# Shaping a minibinder for translation initiation factor 5A

The target, translation initiation factor 5A from Pyrococcus horikoshii: MGDKTKVQVSKLKPGRYIIIDDEPCRIVNITVSSPGKHGSAKARIEAVGIFDGKVRSIVKPTSAEVDVPIIDKKTAQVIAITPDTVQIMDMETYETFEVPIDTGVADEIRDQLKEGINVEYWETLGRIKIMRIKGEGE

The starting binder, 72 residues long: GEEEMREALEALKEVLVSKGMTMEEMEKVLAKLGMTVEEMLRKYPSDDVESAEDYRDYYYFVVLYLKRKAAQ

Modelled complex:
């Protein structure tokens, strides 16, 4: 199960995470517009979806709260590969998952997947994505 | 500082290798946005990055963002 917390917008920073439209995203840019001494400051937050790579933005008062996901970075071993999926086994729990290759594996590593190697996968909000190669299984 | 710029440049280089991109290709993306690589590195520091590995993870998303912005 994935968790989330509430965080005030004024405490967000590039490099942190945010949930926009139910999607966990990595914040890449925050622009605060101050209307001078008579108004509330607004933040434009731009972020990239972890799973879909889409750029999203929202505008919120700096005093508002937003949801922030808990991201778990874990190690698994590749057990099997089919044309459409990869099966991985978590190295701590030994739980197995089937992950679709087109949406659940970072584009850059698809051609490097093979049985027996270790990968890092990210888990958040009940979803997973294989993000990088950690090395061949020992 | 200069050390942060070096760390950011190394993270960018690692991300570009992982994406199969050259620095020249990245420079073309940035030129469409009116910036140099040096300007990018100063504009996209991470204030909450705890390790070189996490800095690389951050720049993975920064490069995706910039490519999308340049394509619009």
């Amino acid at each position: 199960m994935g968790d989330k917390t509430k965080v005030q917008v004024s405490k967000l920073k590039p490099g942190r995470y945010i949930i926009i439209d139910d999607e966990p995203c990595r914040i890449v840019n925050i622009t605060v517009s101050s209307p001078g001494k008579h108004g509330s400051a607004k933040a434009r937050i731009e972020a990239v979806g972890i799973f879909d790579g889409k750029v999203r933005s929202i505008v919120k008062p700096t005093s508002a709260e937003v949801d922030v996901p808990i991201i778990d970075k874990k190690t698994a071993q590749v057990i099997a590969i089919t044309p459409d999926t990869v099966q991985i086994m978590d190295m701590e729990t030994y739980e197995t998952f089937e992950v679709p290759i087109d949406t659940g594996v970072a584009d850059e590593i698809r051609d490097q997947l093979k049985e027996g190697i270790n990968v890092e996968y990210w888990e958040t909000l009940g979803r997973i994505k294989i993000m990088r190669i950690k090395g061949e299984g020992e | 500082g200069e050390e942060e710029m070096r760390e950011a440049l190394e993270a960018l280089k690692e991300v570009l290798v992982s994406k199969g991109m050259t620095m020249e290709e990245m420079e073309k993306v940035l030129a469409k946005l009116g910036m140099t690589v040096e300007e990018m590195l100063r504009k996209y520091p991470s204030d909450d990055v705890e390790s070189a590995e996490d800095y690389r993870d951050y720049y993975y998303f920064v490069v995706l963002y910039l490519k999308r912005k340049a394509a619009q």

The site lies mostly on the target's strands, where nonpolar V28, V48, I50, V55 and W122 sit among charged residues such as R26, E46 and K73. The binder covers it with helix 4, while a binder loop meets target residues K13 to R16 and helix 1 approaches target E108. All structures and binding outcomes here are computed, not measured.

## Mutant 1

Q: What does Y to A at position 65, in helix 4, do?

A: The mutant is less likely to bind, by the model. Tyrosine rests against target V28, E46 and V55 and hydrogen-bonds to E46, whereas alanine hardly reaches the surface, which probably explains the loss. The starting design stays.

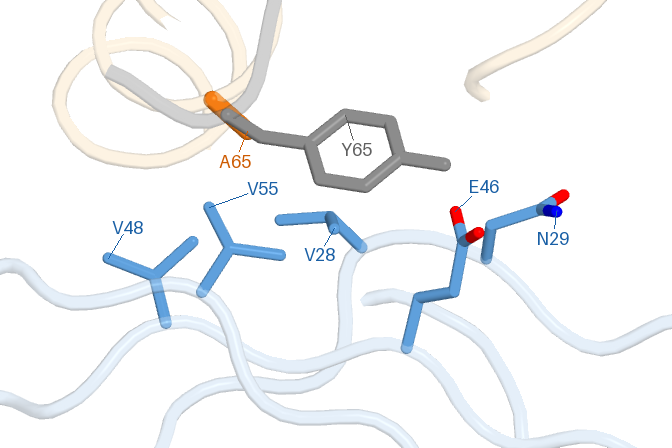
Y to A at position 65 beside target V28, E46 and V55, with the old side chain gray, the new one orange and target residues blue. The close-ups each come from a single predicted structure, whose polar contacts are dashed; a bond that most other predictions lack is treated as absent in the text.

## Mutant 2

Q: What about D to E at loop position 48, with R to Y at position 68 in helix 4?

A: A predicted gain, making this the best design so far. The longer glutamate keeps the salt bridge to target R16 and adds one to K13. Tyrosine, like arginine, lies against target V55. Either change could be responsible.

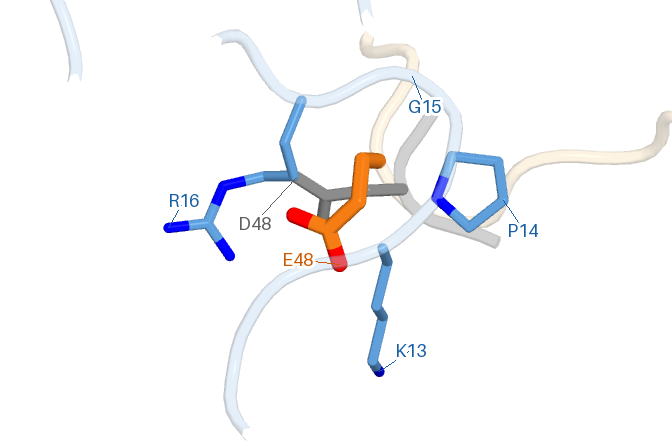
D to E at position 48, near target K13 and R16.

## Mutant 3

Q: How does S to A at loop position 46 fare?

A: It is about level by the score, and is not kept. Removing the hydroxyl removes a hydrogen bond to the backbone of target P14, so that bond seems to contribute little.

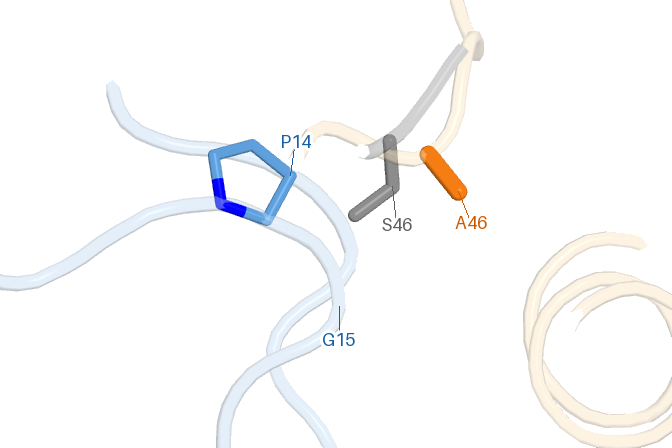
S to A at position 46, beside target P14 and G15.

## Mutant 4

Q: What follows from Y to D at position 68?

A: A predicted loss, so tyrosine stays. Both residues touch target V55, but a short, charged side chain is presumably a poorer partner for valine. Binder Y58 also loses contact with target V28.

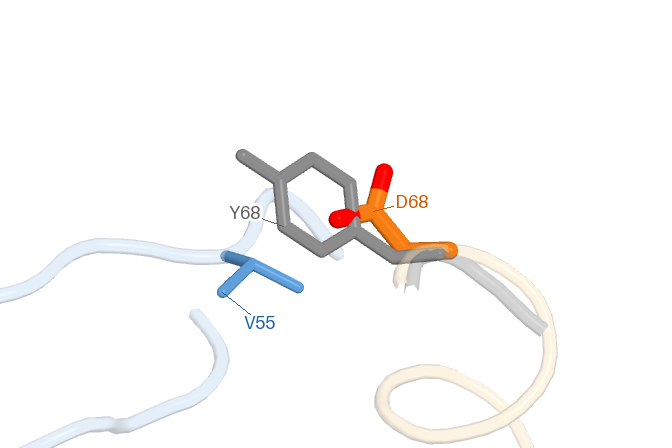
Y to D at position 68, next to target V55.

## Mutant 5

Q: What happens with E to N at position 48 and Y to A at position 65?

A: The pair is inferior by the score and is dropped. Asparagine still touches target R16 but cannot form glutamate's salt bridges to K13 and R16. Alanine gives up tyrosine's close fit and its hydrogen bond to target E46, echoing mutant 1.

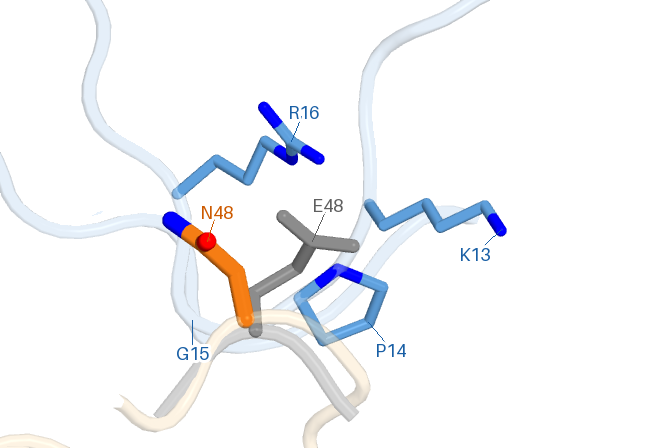
E to N at position 48, with target K13 through R16.

## Mutant 6

Q: And S to Y at position 46, with Y to L at position 68?

A: The prediction is essentially unchanged, and mutant 2 remains the best design so far. Binder Y46 trades serine's bond to target P14 for contact with G15 and a hydrogen bond to R26. Leucine only grazes target V55. The effects may cancel, or both may be small.

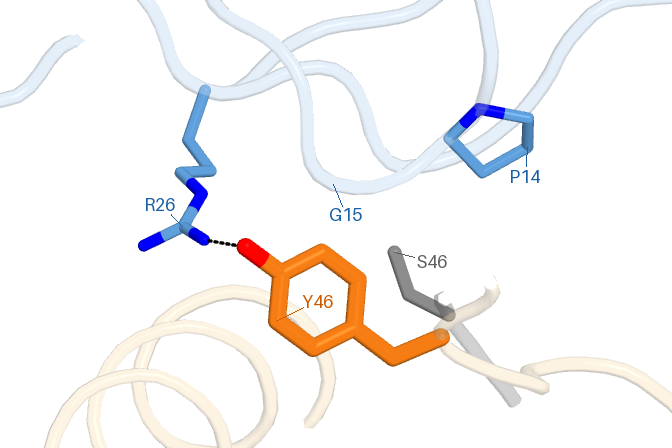
S to Y at position 46, near target P14, G15 and R26.

## Mutant 7

Q: What comes of S to R at position 18, in helix 1, plus Y to L at position 68?

A: By the model, this mutant is less likely to bind, and neither change is kept. Serine scarcely meets the target. Arginine hydrogen-bonds to the backbone of target M131 but brings its positive charge near R132, a possible cost. Leucine retains contact with target V55, while salt bridges from binder E48 and K69 to target R16 and E46 disappear.

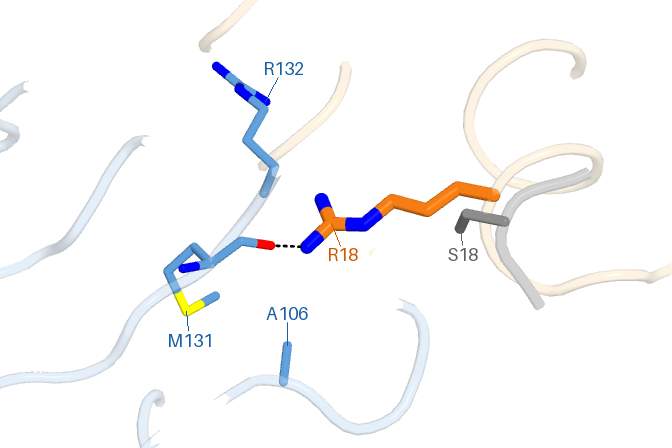
S to R at position 18, beside target M131 and R132.

## Mutant 8

Q: How do E to N at position 48 and Y to S at position 65 fare together?

A: They roughly tie with the best design so far, which stays. Asparagine touches target P14 in place of the K13 and R16 salt bridges, and serine only brushes target V28, V48 and V55. New contacts may compensate: binder E50 pairs with target R16, and binder Y58 hydrogen-bonds to the backbone of target V28.

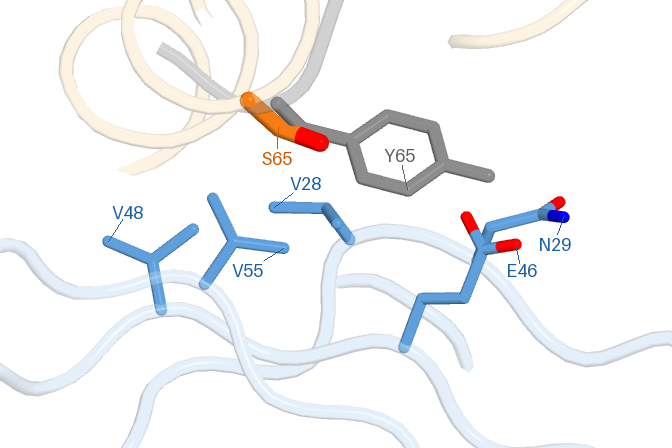
Y to S at position 65, near target V28, E46 and V55.

## Mutant 9

Q: What about K to M at position 19, in helix 1, with E to N at position 48?

A: This mutant is superior by the score and becomes the best design so far. Methionine forfeits lysine's salt bridge to target E108 and finds no lasting partner here. Asparagine loses its predecessor's salt bridges too, but lies against target K13 and R16 and hydrogen-bonds to the P14 backbone, as binder S46 did before. The contacts do not clearly explain the gain.

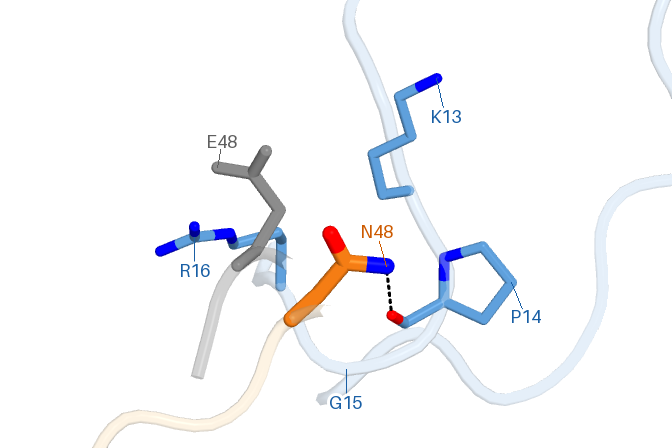
E to N at position 48, beside target K13, P14 and R16.

## Mutant 10

Q: What do D to G at position 54 and Y to H at position 60, both in helix 4, do?

A: They bring a large predicted loss and are discarded. Glycine erases salt bridges to target R26 and K73 and may loosen the helix. Where tyrosine leans on target E108, histidine hydrogen-bonds to it and touches D107. Binder N48 also loses its contacts. Neither change can be blamed alone.

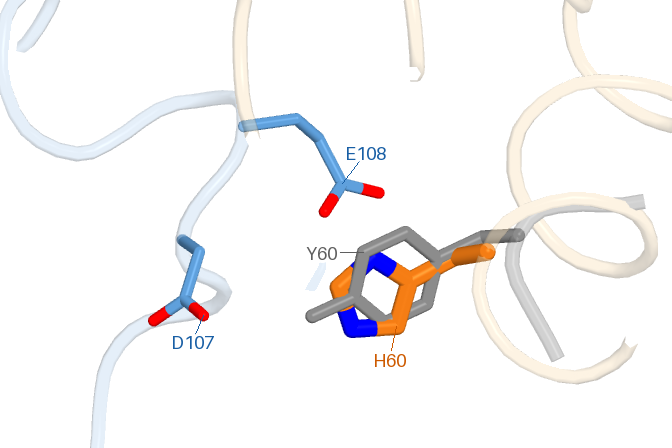
Y to H at position 60, with target D107 and E108.

## Mutant 11

Q: What is the effect of S to Q at position 18?

A: The mutant is more likely to bind, by the model, and is the new best design so far. Serine only skims target E108, while glutamine reaches the backbone of target M131 with a hydrogen bond. Arginine also bonds there, but glutamine's neutrality probably suits neighbouring target R132 better.

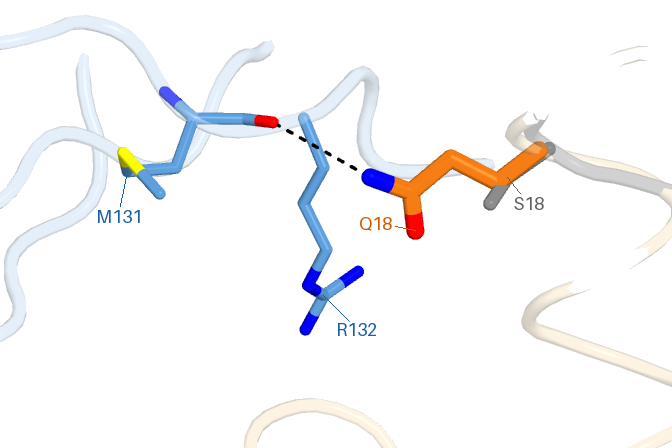
S to Q at position 18 near target M131 and R132, with the old binder laid onto the new pose.

## Mutant 12

Q: What happens with Y to K at position 60 and F to L at position 61, in helix 4?

A: The result is inferior by the score, so both rings stay. Lysine replaces tyrosine's close contact and hydrogen bond with target E108 by a salt bridge. Leucine keeps target R26 and V48 but misses I50 and W122, suggesting that it underfills this nonpolar patch.

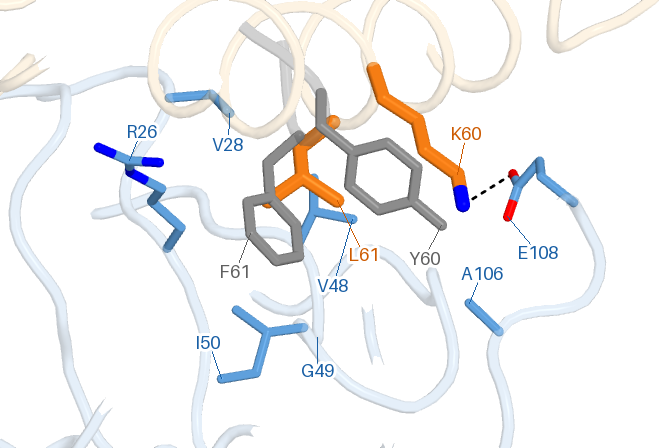
F to L at position 61 and Y to K at position 60, with target R26, V48, I50 and E108.

## Mutant 13

Q: And Y to G at position 65, with Y to R at position 68?

A: A predicted loss, and mutant 11 stands. Glycine abandons target V28 and E46 and is generally unfavorable in helices. Arginine leaves target V55 for K54 and the backbone of D52 and G53, apparently without making up the difference.

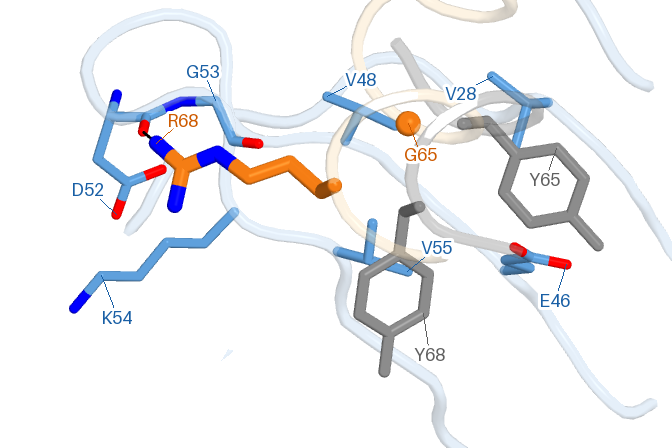
Y to G at position 65 and Y to R at position 68, with target V28, E46 and D52 through V55.

## Mutant 14

Q: What follows from E to H at position 53, in helix 4, with Y to K at position 60?

A: The mutant is far less likely to bind, by the model, and is set aside. Histidine removes a negative charge near target E120, hydrogen-bonds to R132 and touches E138. Lysine again swaps tyrosine's contacts with target E108 for a salt bridge, and binder N48 leaves target K13 and P14. The size of the loss is not evident from these contacts.

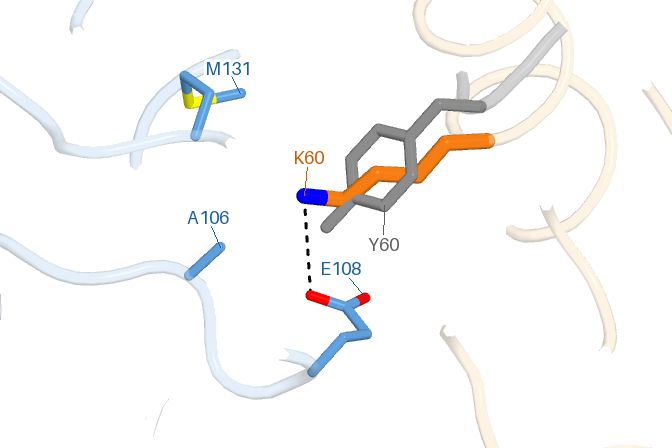
Y to K at position 60, near target A106, E108 and M131.

## Mutant 15

Q: How does Y to D at position 65 fare?

A: It is slightly superior by the score and is kept. Aspartate still touches target V28 and V55, though it loses the hydrogen bond to E46 and sits near that residue's like charge. Binder V62 regains target V28. Reaching the valines may distinguish aspartate from alanine and glycine, but its edge over tyrosine is unexplained.

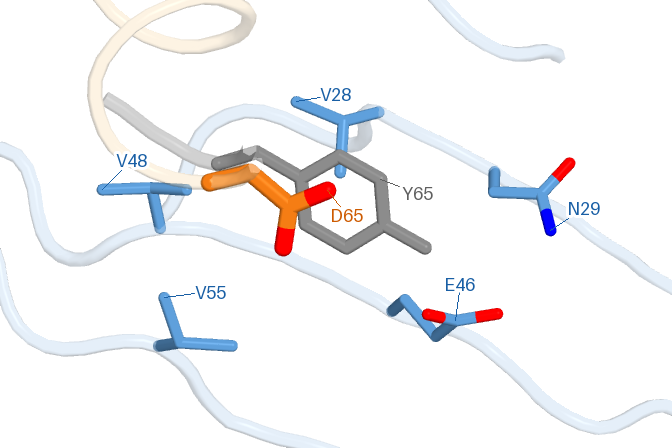
Y to D at position 65, beside target V28, E46 and V55.

## What this target wants

The best design overall is mutant 15: GEEEMREALEALKEVLVQMGMTMEEMEKVLAKLGMTVEEMLRKYPSDNVESAEDYRDYYYFVVLDLKYKAAQ

It carries S to Q at position 18, K to M at position 19, D to N at position 48, Y to D at position 65 and R to Y at position 68. By the model, it is far more likely to bind than the start, and its interface is predicted with confidence.

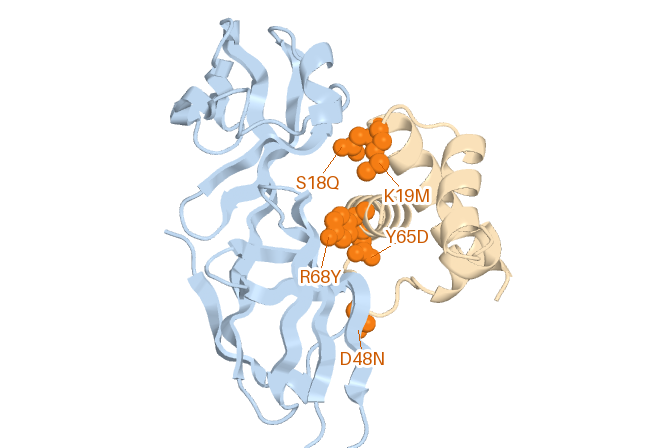
The final complex, with the target pale blue, the binder pale orange and side chains that differ from the start as orange spheres.

The predictions favor an interface carried by binder helix 4. Aromatic Y58 covers target P14, G15 and R26, binder Y60 meets target E108, and binder F61 spans target V48, I50 and W122. The binder's acidic D54 and D57 pair with target K73, and its Y68 rests on target V55. At the edges, the favored design has neutral amides at positions 18 and 48 that hydrogen-bond to the target's backbone. Position 46 appears tolerant, and position 65 accepts tyrosine, aspartate or, in one pairing, serine.

The predictions argue against alanine at binder position 65 and aspartate at 68. On the weaker evidence of paired changes, they also disfavor glycine at 54 or 65, arginine at 18, histidine at 53, leucine at 61, and lysine or histidine at 60.